Scientist: The target is a c-type cytochrome from Neisseria, possibly just one domain of it, and the binder is a nanobody. What makes this site hard to hold?

Colleague: It is mostly small, greasy side chains on a helix and the loops around it, with few polar groups. A binder has to fill shallow apolar pockets closely, yet still find hydrogen bonds to fix its position. Everything we can say about binding here, structures and outcomes alike, is computed from models; none of it has been tested at the bench.

Scientist: Then here are the sequences, with residues counted straight along each chain.
Target: MPLTAEEEAKVKAGPSKASNKEDQIKLGKAVYNANCMACHGAEGKGVEGAFPPLANSDYLKADPKRGIHAILKGLSGKITVNGKEYNSVMPAVALNDEDTANVLTYILNSFNNGGGQIHAADVAKERGK
Starting nanobody: QVQLVETGGGLVQPGGSLKLSCAASGSDFRIFYSGWYRQAPGKQRELVATMFGDRPIISEDSVKGRFTISRDNAKNTVYLQMNSLKPEDTAVYYCNAVENSKPGELYWGQGTQVTVSS

Backbone model:
């Protein structure tokens, strides 16, 4: 969905707009639909045995930085999500820091994950490690 | 309904090559994610390679440098090029795929046998 002029101006304002969770959720939904939805589903339910759920995810709730690391570095090896094991590979997703922050903020607030906000600076810090 | 069909398997001598194809049927199917898996007798199915969008990834260390995954969007087909084949590569090879118009649905092929033997 295209942004209104007000929403576009808020996105372009830089660091101060990084605290605007509502704008991040709107932008993050577009990022989710383009990059995540095919595998994880429109409601974040994943595919049992193949792609873990992002909705009501004990894995993400325990440490939202896991979402940053999954996007930046990919995820491989065995993990347990909501009591089920997944041993698949999620490749790194080529998103910039802003899009990464927006999509993770969307996921945290849209799939019964208890809320939260990820800023582009948080992503930049993890990318530099 | 989408169907995936693997082709290109067969018997080959050690050191030989095969190119597997995973073709998707259906007029509106557009691959977003696809993977090649293999299952040797008595073993668990294992991920070999992934095509994520246009990004190829080799997941199995023992095949790095020998296997290449690629795609042809016009033919709606994903390929696994297997070079320098070894007896331990003997397995049934399966492809799977996810497509953008059916989010959260994963489709599997029926598999193609690869046998590496002298």
């Amino acid at each position: 969905m295209p942004l209104t002029a007000e929403e576009e101006a808020k996105v372009k304002a830089g660091p101060s707009k990084a605290s605007n969770k509502e704008d991040q959720i709107k932008l993050g939904k577009a990022v989710y639909n383009a990059n995540c939805m095919a595998c994880h589903g429109a409601e974040g339910k994943g595919v049992e045995g193949a792609f873990p759920p992002l909705a009501n995810s004990d894995y993400l709730k325990a440490d939202p930085k896991r979402g940053i690391h999954a996007i930046l570095k990919g995820l491989s090896g065995k993990i347990t999500v909501n009591g089920k094991e997944y041993n698949s590979v999620m490749p790194a997703v080529a998103l910039n820091d802003e899009d990464t922050a927006n999509v993770l903020t969307y996921i945290l607030n849209s799939f019964n994950n208890g809320g939260g906000q990820i800023h582009a600076a948080d992503v930049a810090k993890e990318r530099g490690k | 309904q989408v169907q995936l069909v693997e082709t290109g398997g067969g018997l080959v001598q050690p050191g030989g090559s095969l190119k597997l194809s995973c073709a998707a049927s259906g007029s509106d199917f557009r691959i977003f994610y696809s993977g090649w898996y293999r299952q040797a007798p008595g073993k668990q199915r294992e991920l070999v390679a992934t095509m994520f969008g246009d990004r190829p990834i080799i997941s199995e260390d023992s095949v790095k440098g020998r296997f290449t995954i690629s795609r042809d969007n016009a033919k709606n087909t994903v390929y696994l090029q297997m070079n320098s084949l070894k007896p331990e590569d003997t397995a049934v090879y399966y492809c799977n795929a996810v497509e953008n118009s059916k989010p959260g649905e994963l489709y599997w092929g029926q598999g193609t046998q690869v046998t590496v033997s002298s």

Colleague: In the starting model, Phe32 and Tyr33 of CDR1 sit over the target's Ala38, Cys39 and Phe51. Phe52 and Ile57 of CDR2 lie against Pro91, and Arg55 hydrogen-bonds to the backbone of Ala92. In CDR3, Val98, Pro103 and Leu106 cover Ala38, Met37, Val47 and Phe51, while Gly104 pairs backbone to backbone with Ala38. Framework Leu47 reaches Val89.

Scientist: Take G53R, in CDR2. Does this swap tend to improve or spoil binding to the target?

Colleague: It is predicted to improve it, by a large margin, so G53R is carried forward. Gly53 has no steady contact with the target. Arg53 lies along the target's Asn35 and hydrogen-bonds both to that residue and to the backbone of Ala34. Probably the long polar side chain supplies bonds that glycine cannot, enough to outweigh having the target's Lys10, a like charge, nearby.

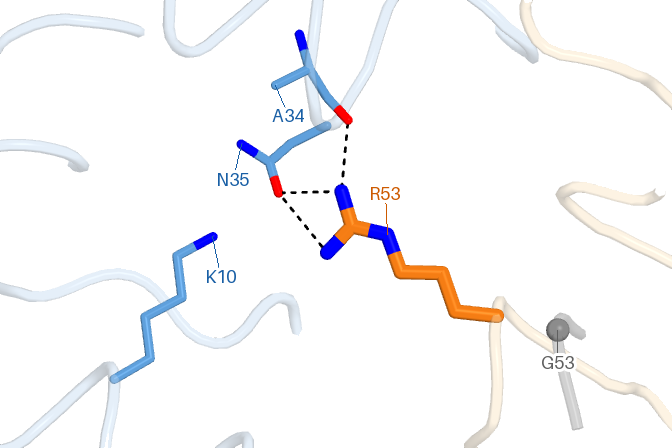
Close-up of G53R, with the old side chain in gray, the new one in orange and the target's Lys10, Ala34 and Asn35 in blue. Only one of the repeated predictions is pictured each time, with dashes for its possible hydrogen bonds; the text goes by what most predictions agree on, which may be fewer bonds.

Scientist: Next candidate: E105K, in CDR3. Does it reduce the binder's affinity for the target?

Colleague: Yes, the predicted affinity drops sharply, and the best design so far stays as it is. Glu105 only grazes the target's Ala38, and with Lys105 the model no longer settles on a reliable way of docking. The swap reverses a charge, but so slight a contact doesn't explain so large a loss.

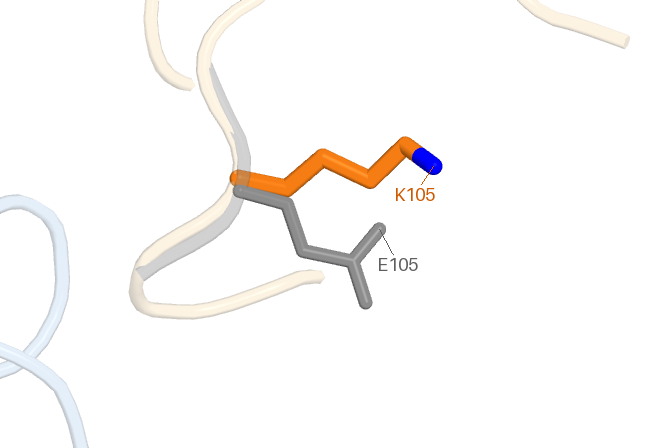
Close-up of E105K, with no target residue close enough to be drawn.

Scientist: What about T50L, in CDR2? Does binding rise?

Colleague: No, it is predicted to fall, plainly though not drastically, so Thr50 stays. That is odd on its face: Thr50 makes only a faint contact with the target's Val89, whereas Leu50 rests against both Val89 and Pro91. Elsewhere, though, the binder's Arg55 loses its packing against Ala92. That loss may offset the gain, but the contacts don't settle it.

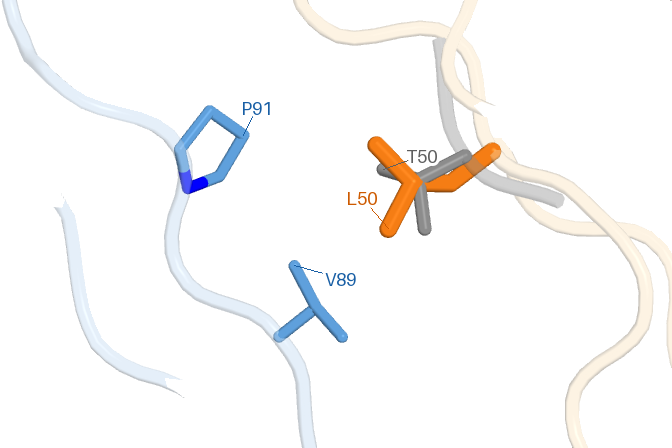
Close-up of T50L, with the target's Val89 and Pro91.

Scientist: Now N100A, in CDR3. Tighter or looser binding?

Colleague: Looser, by prediction, and again plainly so; Asn100 is kept. Both Asn100 and Ala100 make the same marginal contact with the target's Ala38, so the contacts don't show why the polar side chain is preferred.

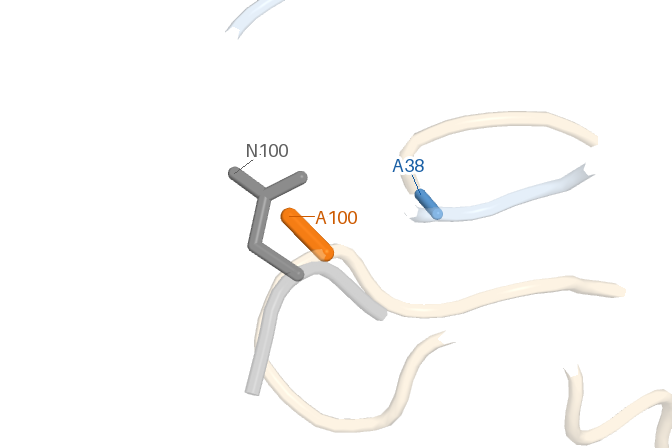
Close-up of N100A, with the target's Ala38.

Scientist: P103I is also in CDR3. Does it confer improved recognition of the target?

Colleague: No, predicted recognition worsens badly, and Pro103 stays. Pro103 nestles against the target's Met37 and Gly41. With Ile103 the model can't place the binder dependably, so there are no new contacts to read. Isoleucine is just as greasy, so lost apolar character is unlikely to be the reason; proline's rigid ring may matter more.

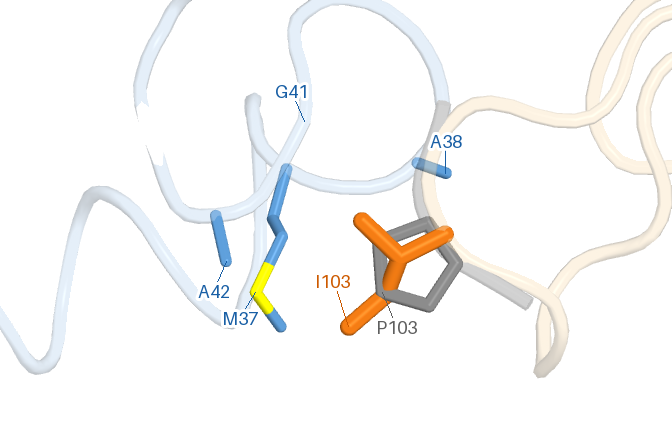
Close-up of P103I, with the target's Met37, Ala38, Gly41 and Ala42.

Scientist: On to F52A, in CDR2. Would you expect it to improve or spoil binding?

Colleague: To spoil it, and heavily, according to the prediction; the best design so far keeps Phe52. That ring covers the target's Pro91 and Val93. Alanine has little surface to offer in its place, which is the likely reason the model loses a dependable docking arrangement.

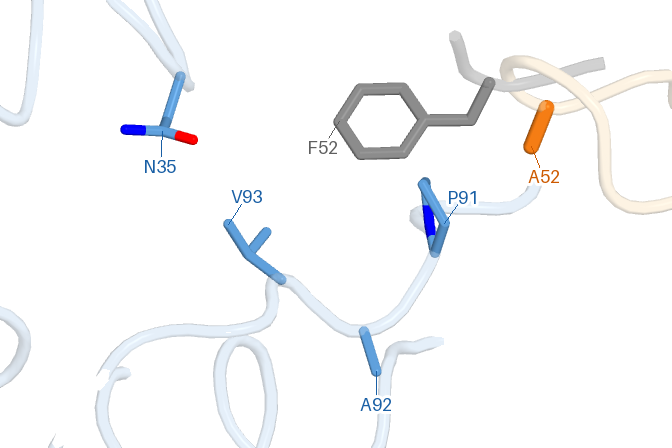
Close-up of F52A, with the target's Asn35, Pro91, Ala92 and Val93.

Scientist: Back to the proline, this time with P103L. Does that swap reduce the affinity?

Colleague: Yes, the model predicts a large reduction, so Pro103 remains. The contacts at stake are the same, Met37 and Gly41 of the target, and Leu103 also leaves the binder without a trustworthy placement. Leucine branches differently from isoleucine and fares no better, which fits the idea that proline's own shape counts here.

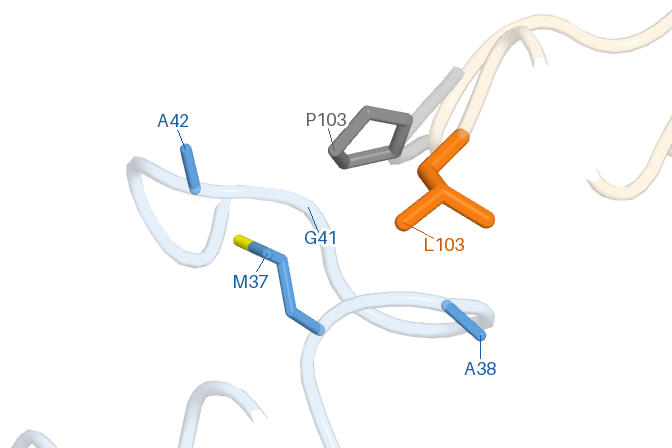
Close-up of P103L, with the target's Met37, Ala38, Gly41 and Ala42.

Scientist: V98I, in CDR3, adds a single carbon. Does binding rise?

Colleague: No, it is predicted to fall a long way, and Val98 is retained. Val98 fits against the target's Ala38, Cys39 and Phe51. With Ile98 the modelled complex becomes uncertain. The chemistry is nearly unchanged, so size is the natural suspect: there may be no room for the extra carbon.

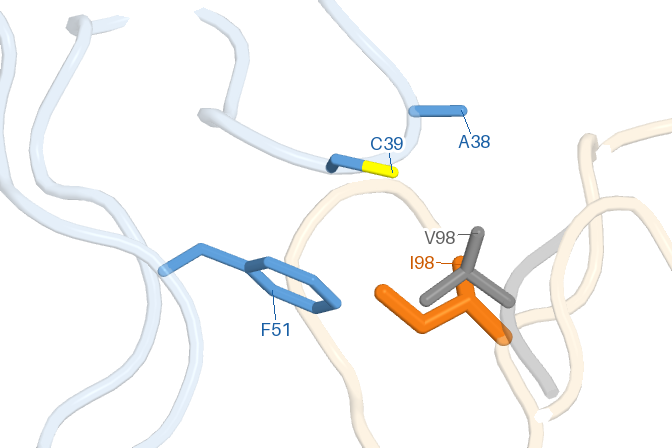
Close-up of V98I, with the target's Ala38, Cys39 and Phe51.

Scientist: And F32Y, in CDR1, which adds a hydroxyl to the ring? Tighter or looser?

Colleague: Neither, really; predicted binding is about the same, and the best design so far keeps Phe32. Tyr32 still lies on the target's Ala38 and Cys39, though it gives up Asn35, and the binder's Arg55 loses its packing on Ala92. Keeping the aromatic ring probably preserves most of what this position offers.

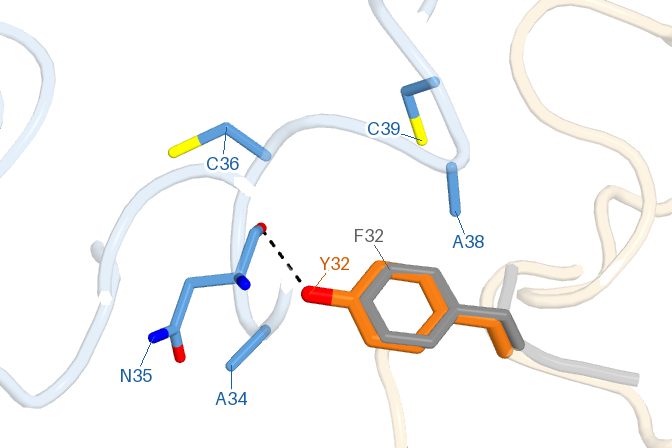
Close-up of F32Y, with the target's Ala34, Asn35, Cys36, Ala38 and Cys39.

Scientist: Its neighbor in CDR1 gives the next candidate, Y33H. Does recognition improve?

Colleague: No, it is predicted to worsen greatly, so Tyr33 stays. Tyr33 sits against the target's Cys39 and Phe51. His33 is also aromatic, but smaller and more polar, which probably suits this greasy patch less well. The model finds no docking it can stand behind.

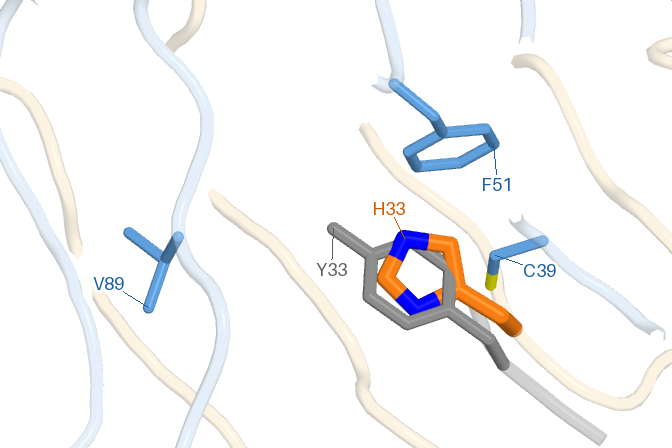
Close-up of Y33H, with the target's Cys39, Phe51 and Val89.

Scientist: Consider E99F, in CDR3. Does it tend to improve binding or spoil it?

Colleague: It tends to improve it, with a large predicted gain, and E99F joins G53R in the best design so far. The contacts don't say why: Glu99 brushes the target's Ala38, and Phe99 does no more. The swap trades a negative charge for an aromatic ring, and nothing in the model tells us which part of that helps.

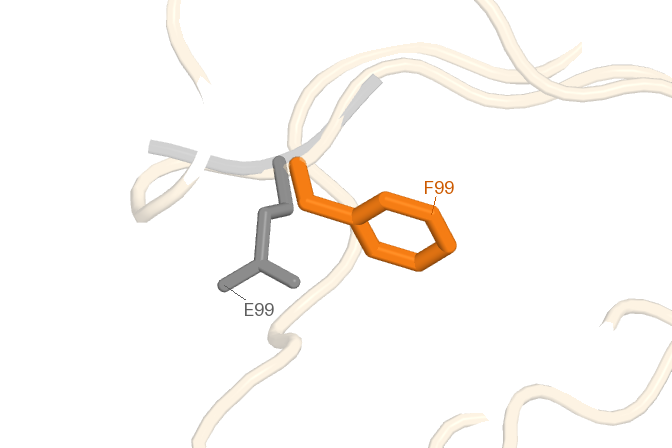
Close-up of E99F, with no target residue close enough to be drawn.

Scientist: Phe32 again, now with F32L. Does that lower the affinity?

Colleague: Yes, the predicted drop is large, and Phe32 is kept. Phe32 covers the target's Asn35, Ala38 and Cys39; Leu32 keeps only a light touch on Ala38. Nearby, the binder's Phe52 loses Val93, while Ile57 gains Val89. Leucine is apolar too, so the flat, broad ring seems to be what is missed, in line with tyrosine holding level.

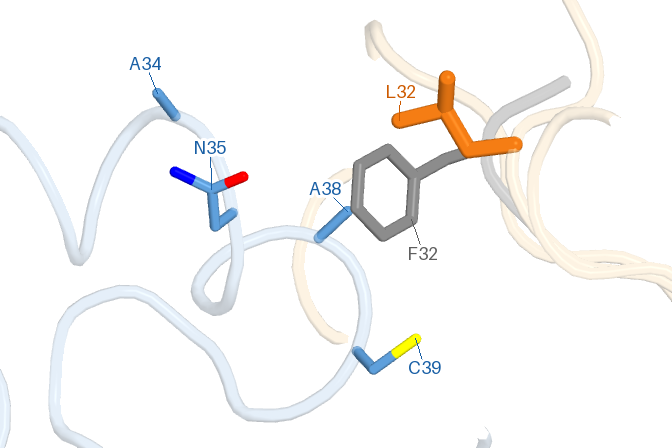
Close-up of F32L, with the target's Ala34, Asn35, Ala38 and Cys39.

Scientist: G104T gives a CDR3 glycine a side chain. Does binding rise?

Colleague: No, the prediction is a steep fall, and Gly104 stays. The whole binder shifts, and the backbone pairing between Gly104 and the target's Ala38 disappears; Thr104 merely skims Val47. New bonds do form, from Tyr33 to the target's Ser88 and from Tyr37 to the backbone of Asn87. But Tyr33 leaves Cys39, Phe32 trades Asn35 for Phe51, and Leu47 leaves Val89. Perhaps any side chain at 104 is too bulky for that close approach.

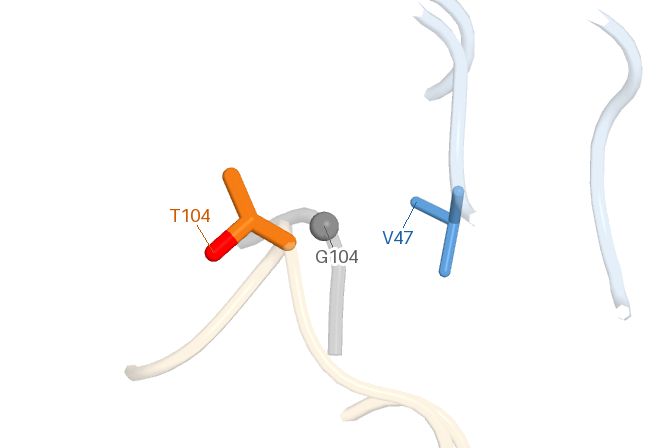
Close-up of G104T, with the old binder laid onto the new pose and the target's Val47.

Scientist: T50L comes round again, now alongside Arg53 and Phe99. Tighter or looser?

Colleague: Tighter this time: a plain predicted gain, so T50L is carried forward. Thr50 has no steady contact in this background, and Leu50 again lies on the target's Val89 and Pro91, an apolar match. No loss shows up elsewhere. Only E99F separates this background from the earlier one, so the benefit may depend on Phe99, though the contacts don't show how.

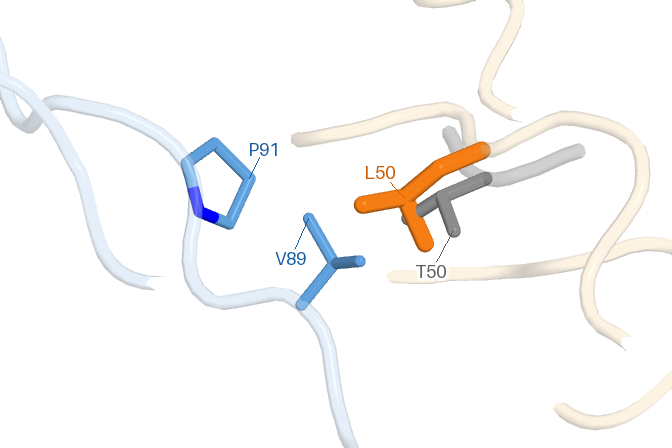
Close-up of T50L, with the target's Val89 and Pro91.

Scientist: And F52T, in CDR2? Does it improve recognition?

Colleague: No, recognition is predicted to become much worse, and Phe52 stays. Phe52 spans the target's Pro91 and Val93; Thr52 holds on to Pro91 alone, and the binder's Arg53 no longer packs on Asn35. A small, partly polar side chain probably covers too little of this apolar ground.

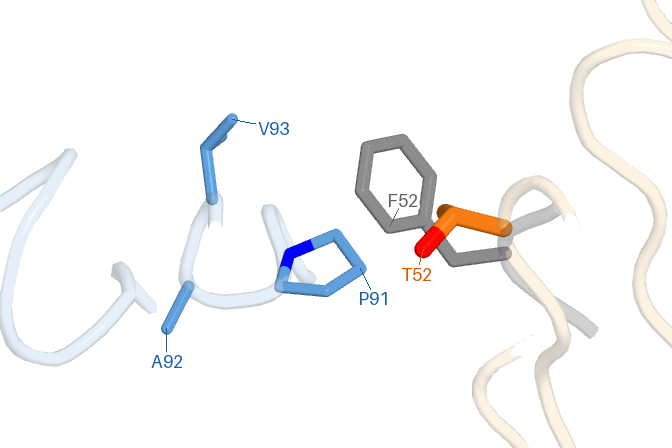
Close-up of F52T, with the target's Pro91, Ala92 and Val93.

Scientist: So which design comes out on top overall?

Colleague: The one carrying G53R, E99F and T50L, predicted to bind far better than the start.
Final nanobody: QVQLVETGGGLVQPGGSLKLSCAASGSDFRIFYSGWYRQAPGKQRELVALMFRDRPIISEDSVKGRFTISRDNAKNTVYLQMNSLKPEDTAVYYCNAVFNSKPGELYWGQGTQVTVSS

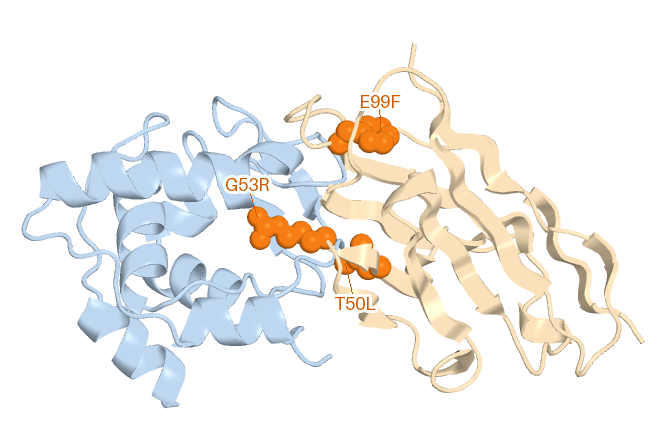
The whole final complex, with the target in pale blue, the binder in pale orange and the side chains that differ from the start as orange spheres.

Scientist: What does this target want from a binder, then?

Colleague: The predictions favor broad aromatic rings at two places: Phe32 over Asn35, Ala38 and Cys39, where tyrosine also serves but leucine doesn't, and Phe52 over Pro91 and Val93, where alanine and threonine both fall short. They favor Tyr33 over histidine against Cys39 and Phe51.

Scientist: And the tighter spots?

Colleague: Keep Val98 and Pro103; the slightly larger isoleucine is disfavored at the first, and both isoleucine and leucine at the second. Keep Gly104, whose backbone pairs with Ala38. For polar anchoring, Arg53 reaches Asn35 and the backbone of Ala34, and Arg55 holds the backbone of Ala92, though no swap tests Arg55.

Scientist: Where should I stay cautious?

Colleague: At the edges. Leu50 suits Val89 and Pro91, but its predicted benefit appears only once Phe99 is present. Phe99 itself helps for reasons the contacts don't reveal, as do Asn100 and Glu105, where alanine and lysine respectively are disfavored. Above all, the predictions favor not trimming the rings, not crowding the close-fitting CDR3 positions, and not judging a swap by its own contacts alone.